Side chains at the interface of a minibinder and a Rotaria lipocalin-family protein

The starting design is a 67-residue minibinder with three helices. It sits against a helix and several neighboring loops of its target, a lipocalin/cytosolic fatty-acid binding domain-containing protein from Rotaria. All structures and binding effects described here are computed, not measured.

Target sequence: MASSNTIESLIGTWDHVRSENLDDFLKEVGVPMLIRMMATRSNPRVVISEKDGVWTIRTETALKTQTSTFTPGVEFTDTTPGGQQVQTLIVFENGTWIQKITDTKVKETVVKRFVNDEGLQQVEMTCGPAKACRWFKRAN

Starting design: MSPLAELMQEFYDAVKDGPEEFDPEVVAAIERHYEAMKAAESEAEEDAVFASLFDFLQDFHQRMLNQ

Co-folded model of the target and the binder:
């Protein structure tokens, strides 16, 4: 019903469905093995909200909740899956959330997030030769 | 065996199979949390054990990157 191509369609609560190649991506990013083991077995809930141009993404697992708050186009400090703090930029283009690590001390990582034609939140992650994908469904 | 207990067993096995590939502080932490997981009597206790291990591993990794 609502257009799955608008960026606002990402707002809401999303439950993990499946992932592909997540371990390969995390390894390329440099996440230690034990942390990768936790990440690949998690089934996070992602909550995305916006107020007055400020966006929040909260990732909830049984073990930890992590929250990032940003204004599109404005660099901010975010935390990698391995726990490293890095400068990050998120922009929205054609209904797609495009997130890049801008910190030159780490390997370039690109995350694209959008609602696909099936109504799922699709998350595409690239680092060097590694490419992973995760899918989330709207809660309820 | 619960899913978290199985995961904790995998962590323990990984460390014990190749201990020289891990910092002794990490090995000690895995061993402590492995024993705590065996002693856990509820899902909430299991969650707490693994959350503590996760926090430790992220903190340890961050400390190593800052050296």

The middle of the interface is hydrophobic. The target's helix presents Met33, Leu34, Ile35, Met37 and Met38, and a loop adds Leu63. The binder covers this patch with Phe11 from helix 1, Phe22 from a loop, Ile30 from helix 2, and Phe50, Phe54 and Leu57 from helix 3.

Around it, binder Glu10 and Asp55 form salt bridges with target Arg41 and Lys64, respectively, and binder Leu7 leans on that arginine. Binder Gln58 hydrogen-bonds to target Lys64 and the backbone of Pro81. Farther along helix 3, His61, Gln62 and Leu65 meet the target around Pro32, Gly82 and Gln84. Every substitution below is in the binder.

Q: What does Gln62Glu, near the end of helix 3, do to the starting design?

A: It gives a poorer predicted binder, so the starting design stays. Gln62 hydrogen-bonds to the backbone of target Gln84. Glutamate adds a charge and cannot donate a hydrogen bond, which might matter, but this variant cannot be placed reliably on the target and the cause remains uncertain.

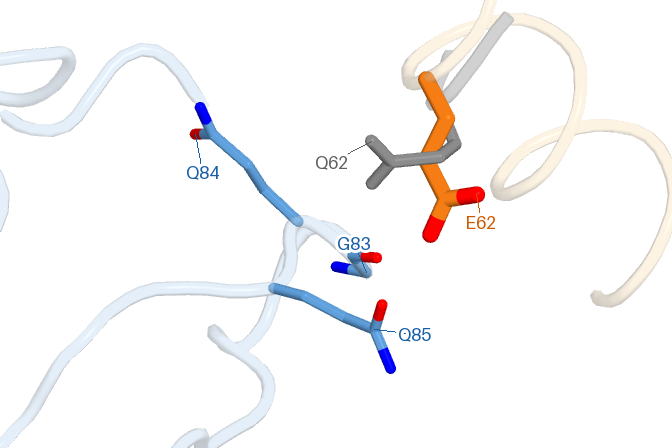
Gln62Glu near target Gly83, Gln84 and Gln85, with the old side chain in gray, the new one in orange and target residues in blue. In every panel, a dashed line is a polar contact in that particular model; only those that persist from model to model count as bonds in the text.

Q: How does Asp47Gln, early in helix 3, fare?

A: Predicted affinity increases greatly, making this the best design so far. Aspartate only grazes target Ala62 and Leu63, and glutamine only grazes Ala62. The larger changes lie elsewhere: binder Ala14, Val15 and Leu53 now meet target Met37, Leu34 and Met38, respectively, while binder Leu65 leaves target Gln84. Removing a charge beside a hydrophobic loop may let the binder settle more closely.

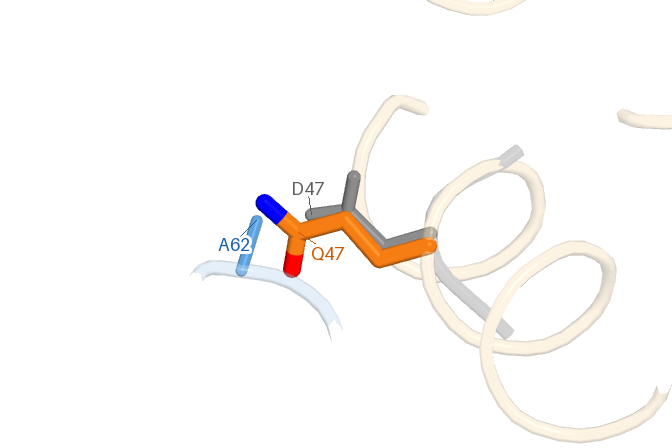
Asp47Gln beside target Ala62.

Q: With Gln47 in place, what follows from Val15Ala in helix 1?

A: The variant scores far below the best design so far. Valine rests against target Leu34, whereas alanine makes no lasting contact. Binder Ala14 also loses target Met37, and binder Phe22 loses target Met33. The branched side chain seems to support this whole edge of the interface, and it is kept.

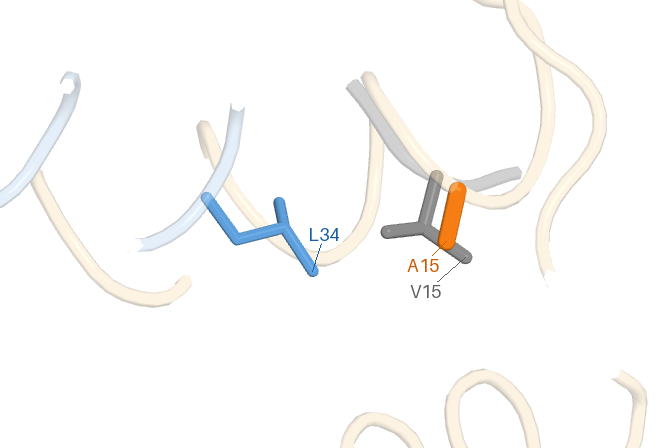
Val15Ala beside target Leu34.

Q: What happens when Leu4Phe in helix 1 is paired with Phe50Met in helix 3?

A: The pair makes a much better predicted binder, and both are carried forward. Phe4 reaches target Ala62, where leucine had no consistent contact. Met50 keeps the old ring's contact with target Leu63 but not with Met38. Binder Gln47 gains a hydrogen bond to the target's Ala62 backbone, and binder Ala51 and Phe54 close in on Leu63, although binder Ile30 loses target Leu34. The target's loop appears better enclosed, but this variant cannot divide the credit between the substitutions.

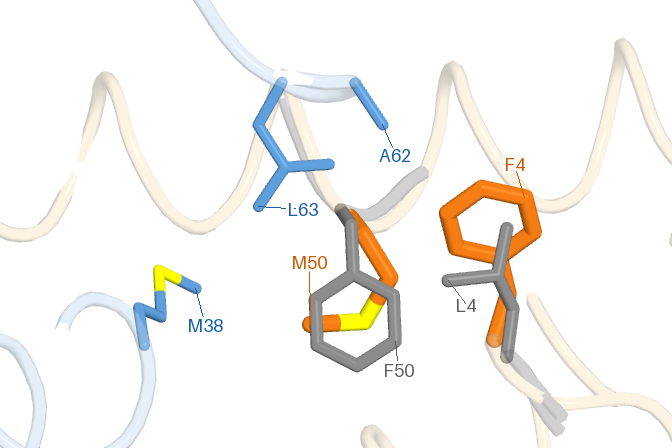
Leu4Phe and Phe50Met with target Met38, Ala62 and Leu63.

Q: What does Phe4Tyr, which adds a hydroxyl to that ring, change?

A: Predicted affinity decreases, so Phe4 stays. Phenylalanine sits against target Ala62, while tyrosine only brushes Ala62 and Leu63. Binder Met50 gains target Met38, but binder Ala14 and Val15 lose their hold on the target's helix. The polar hydroxyl may be awkward to accommodate beside these nonpolar side chains.

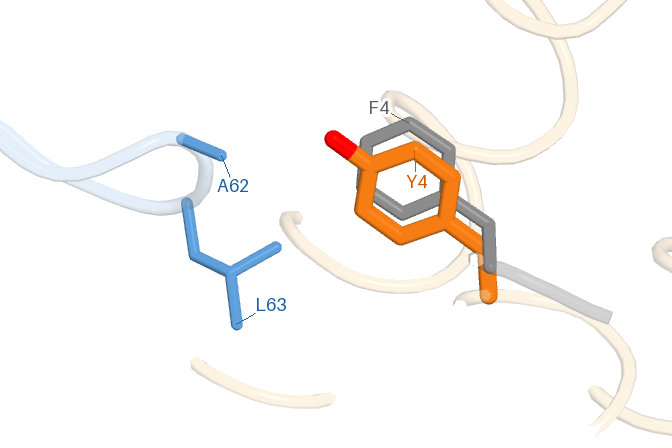
Phe4Tyr near target Ala62 and Leu63.

Q: How about Leu65Phe, at the tip of helix 3?

A: This substitution is predicted to be harmful and is dropped. Leu65 is back against target Gln84 in the best design so far. Phenylalanine keeps that contact and extends to target Lys105 and Val106, and binder His61 also reaches Gln84. The added contacts do not explain the result, a reminder that touching more of the target need not help.

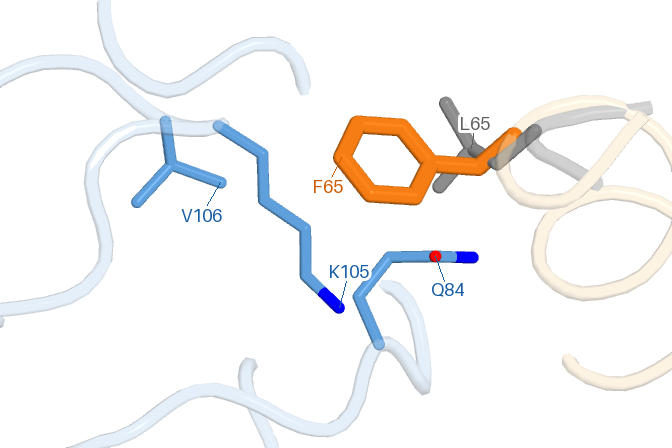
Leu65Phe with target Gln84, Lys105 and Val106.

Q: Back in helix 1, what is the effect of Phe4Val?

A: The result is a much poorer predicted binder. Valine loses the ring's contact with target Ala62, and the hydrogen bond from binder Gln47 to that residue disappears too. Binder Phe11 and Gln58 lose target Leu34 and Gly83, respectively, though binder Ile30 regains Leu34. Valine is probably too short to reach the loop. Because Met50 is unchanged, this comparison suggests that Phe4 matters in its own right, and it stays.

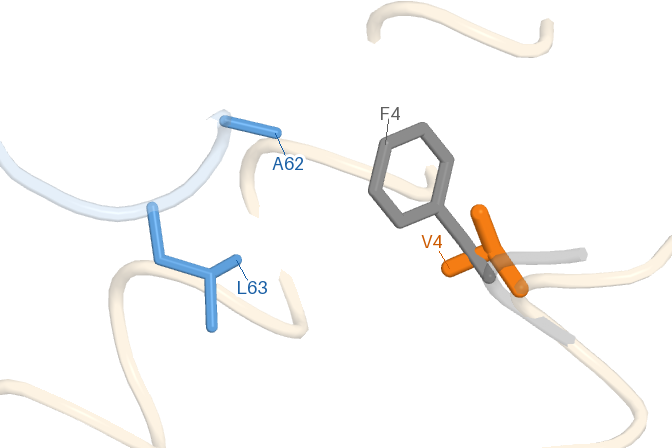
Phe4Val near target Ala62 and Leu63.

Q: Where does His61Ser, late in helix 3, rank?

A: It scores below the best design so far and is set aside. Histidine lies against target Pro32 and Gly82. Serine trades those contacts for a hydrogen bond to the Gly82 backbone, while binder Gln58 loses target Gly83. The new bond apparently does not make up for the surface the ring covered.

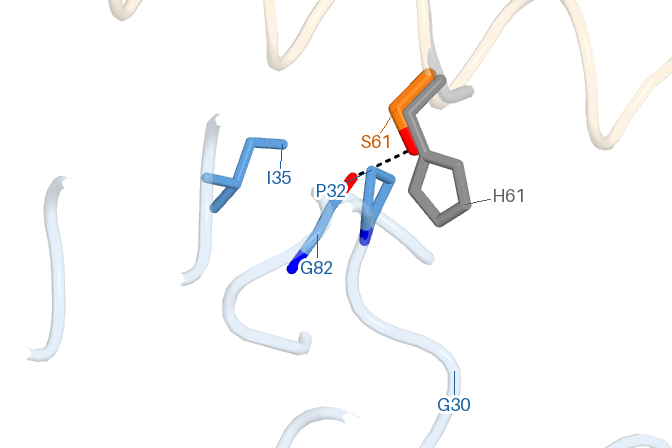
His61Ser among target Gly30, Pro32, Ile35 and Gly82.

Q: And His61Phe at the same position?

A: Predicted affinity decreases sharply, so His61 remains. Phenylalanine keeps target Pro32 but contacts Ile35 in place of Gly82. Binder Phe54 shifts from target Leu63 to Ile35, binder Leu57 loses Ile35, and binder Val15 loses target Leu34. Together with serine, this suggests that the site prefers a compact, polar ring that can lie against the loop without disturbing its hydrophobic neighbors.

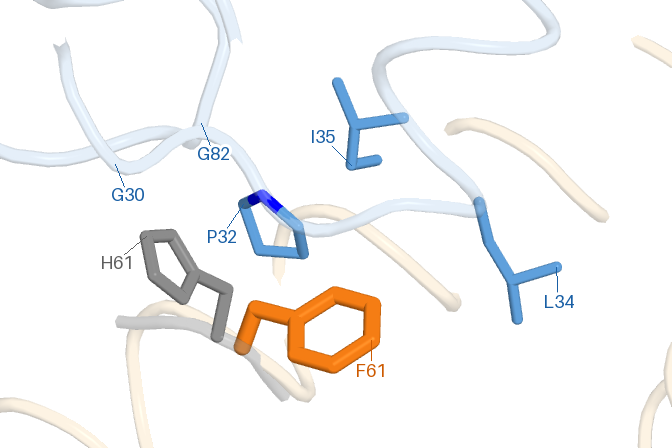
His61Phe among target Gly30, Pro32, Leu34, Ile35 and Gly82.

Q: What comes of Phe11Ile, in the middle of helix 1?

A: It is predicted to be helpful, and the variant becomes the best design so far. Phenylalanine spans target Leu34, Met37 and Met38, while isoleucine touches only the methionines. In exchange, binder Leu7, Ile30 and Phe54 gain target Met38, Leu34 and Ile35, respectively. A smaller hydrophobic side chain may let the surrounding residues draw closer to the target's helix.

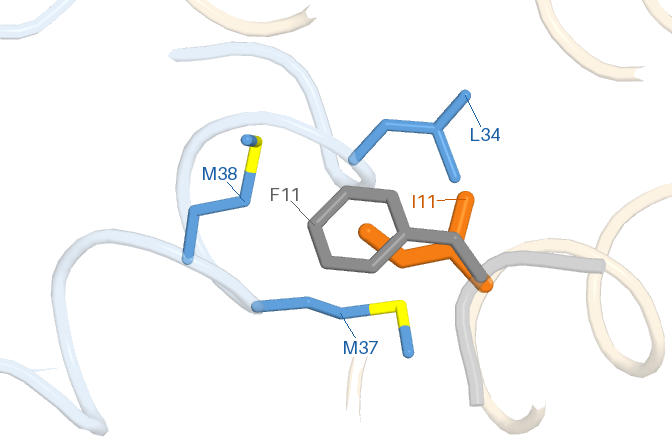
Phe11Ile with target Leu34, Met37 and Met38.

Q: With Ile11 carried forward, how does Ala51Leu in helix 3 do?

A: It yields a poorer predicted binder, and alanine is kept. Either residue touches target Leu63, so the extra bulk brings no new partner. Meanwhile, binder Phe54 loses target Ile35, and binder Gln58 no longer lies against target Gly82 and Gly83. Leucine may prop helix 3 away from the surface.

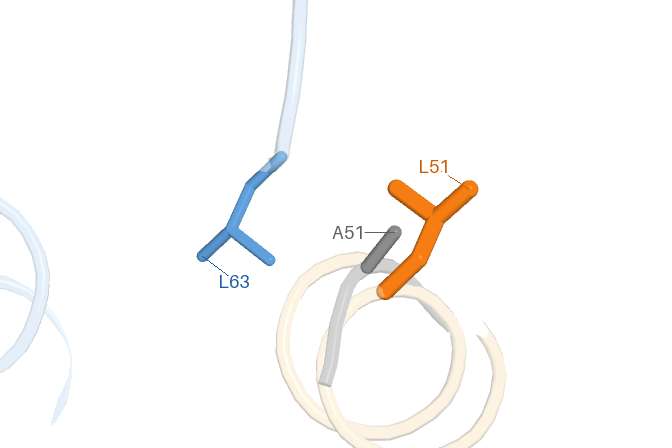
Ala51Leu beside target Leu63.

Q: What about Met50Leu, one residue earlier?

A: The substitution is predicted to be harmless but no real gain, so Met50 stays. In the best design so far, methionine touches both target Met38 and Leu63, and leucine does the same. Binder Phe54 loses Leu63 at no evident cost. Either medium-sized hydrophobic side chain seems to fill this space.

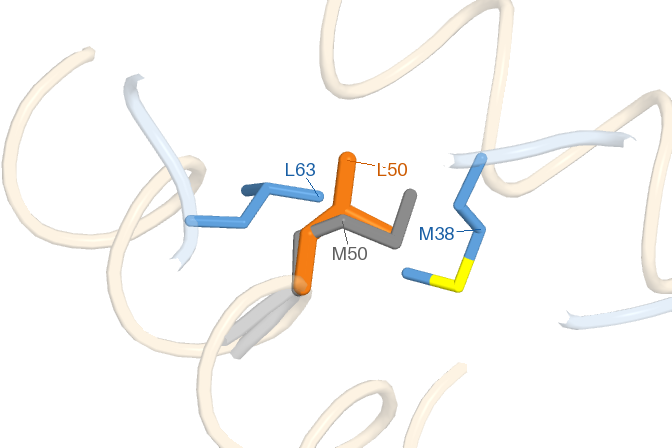
Met50Leu with target Met38 and Leu63.

Q: How does Met50Trp compare?

A: It scores far below the methionine version and is not kept. Tryptophan also touches target Met38 and Leu63, but binder Leu7 and Ile11 both lose Met38, with Ile11 picking up target Leu34. The large, rigid ring probably crowds helix 1 away from the methionine they share.

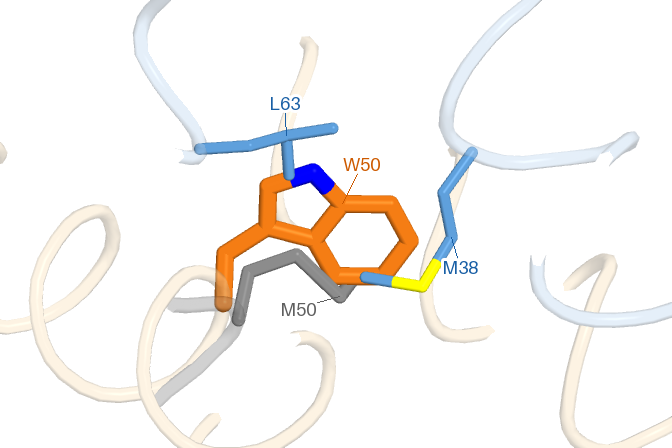
Met50Trp with target Met38 and Leu63.

Q: What do Ile11Trp and Ala14Phe do together in helix 1?

A: Predicted affinity decreases steeply, and neither is retained. Trp11 keeps target Met37 and Met38, adds Leu34 and hydrogen-bonds to its backbone. Phe14 reaches target Met33 and Leu34 as well as alanine's partner, Met37. However, binder Phe22, Ile30 and Gln47 lose their packing with target Met33, Leu34 and Ala62, respectively. The rings may displace residues that already fit, though neither can be blamed alone.

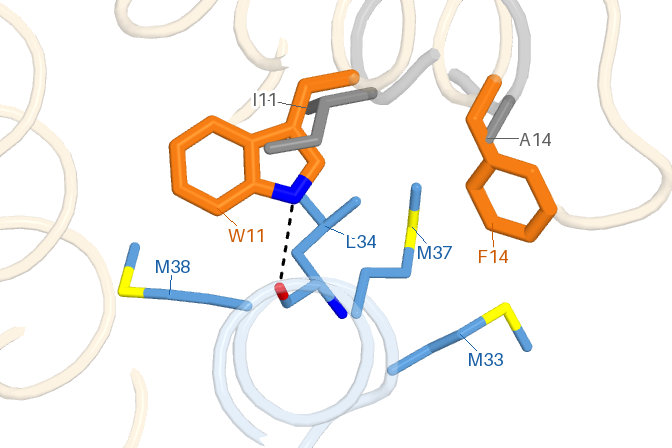
Ile11Trp and Ala14Phe with target Met33, Leu34, Met37 and Met38.

Q: In helix 2, what is the effect of Val26Phe?

A: It is predicted to be very harmful, so valine stays. Val26 only skims target Leu34. Phenylalanine makes full contact with it, as binder Ile11 now does, but binder Phe22 loses both Met33 and Leu34 on the target, and binder Ala14 loses target Met37. The new ring appears to compete with Phe22 for the same surface.

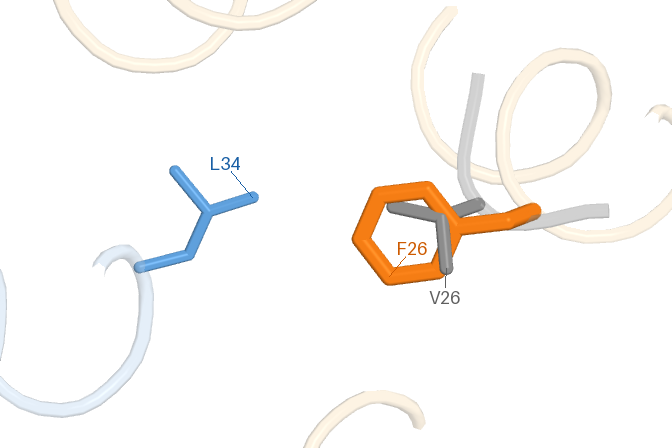
Val26Phe beside target Leu34.

Q: What does Gln62Glu do when made in the best design so far?

A: Predicted affinity is essentially unchanged, and glutamine is kept. Gln62 no longer has its starting hydrogen bond to target Gln84, and both it and glutamate merely brush target Gly83 and Gln85. That may be why a substitution that set back the starting design is tolerated here.

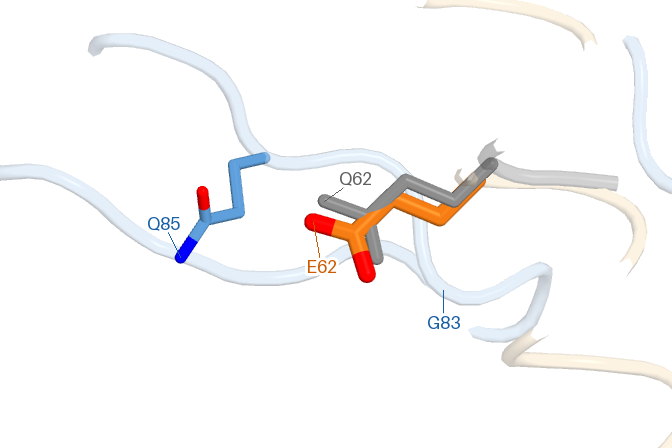
Gln62Glu near target Gly83 and Gln85.

Q: What happens with Gln62Ser, which shortens that side chain?

A: The variant scores about level with the best design so far, which stays as it is. Serine keeps a faint contact with target Gly83 and gives up the equally faint one with Gln85. In this arrangement, binder position 62 seems to contribute little.

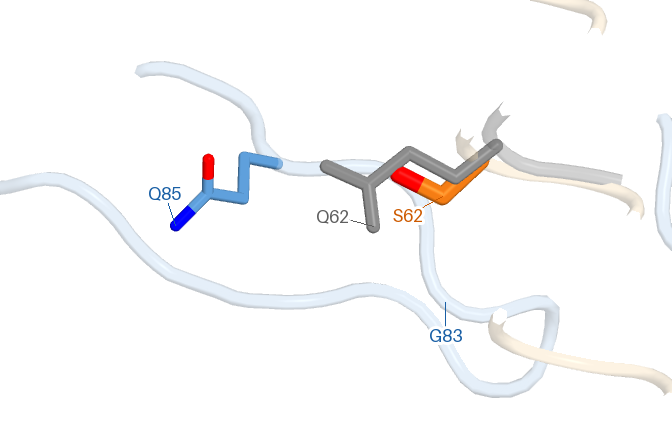
Gln62Ser near target Gly83 and Gln85.

The best design overall carries Leu4Phe, Phe11Ile, Asp47Gln and Phe50Met. It is a far better predicted binder than the start, and its interface is modelled with confidence.

Final design: MSPFAELMQEIYDAVKDGPEEFDPEVVAAIERHYEAMKAAESEAEEQAVMASLFDFLQDFHQRMLNQ

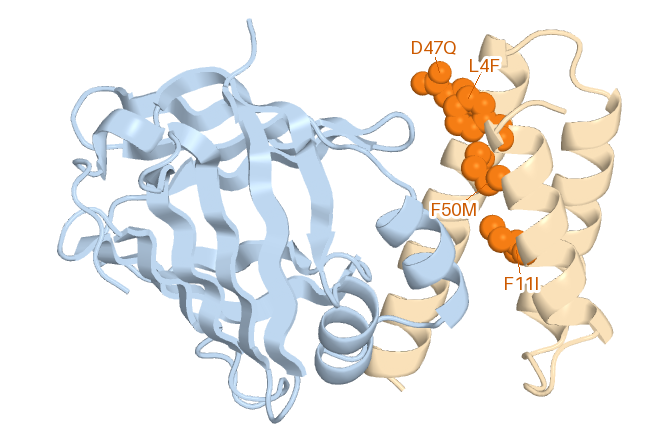
The final complex, with the target in pale blue, the binder in pale orange and the side chains that differ from the start as orange spheres.

The predictions favor a binder that covers the target's hydrophobic helix with closely fitting, mostly medium-sized side chains: isoleucine at position 11, valine at 15, and methionine or leucine at 50. Binder Leu7, Phe22, Ile30, Leu53, Phe54 and Leu57 complete that surface. Beside the target's Ala62 and Leu63, they favor phenylalanine at binder position 4, neutral glutamine at 47 and a small alanine at 51. Histidine at 61 suits target Pro32 and Gly82, while binder position 62 tolerates other polar residues in the final design. The salt bridges of binder Glu10 and Asp55 and the hydrogen bonds of Gln58 persist, although no variant tests them.

The predictions argue against shortening binder positions 4, 15 and 61, adding a hydroxyl to the ring at 4, or putting phenylalanine at 61 or 65. They also disfavor bulk where neighbors already fit: phenylalanine at 26, tryptophan at 50, leucine at 51, or large rings at 11 and 14 together. On this target, the preferred side chain is usually one that reaches its partner and leaves the surrounding contacts in place.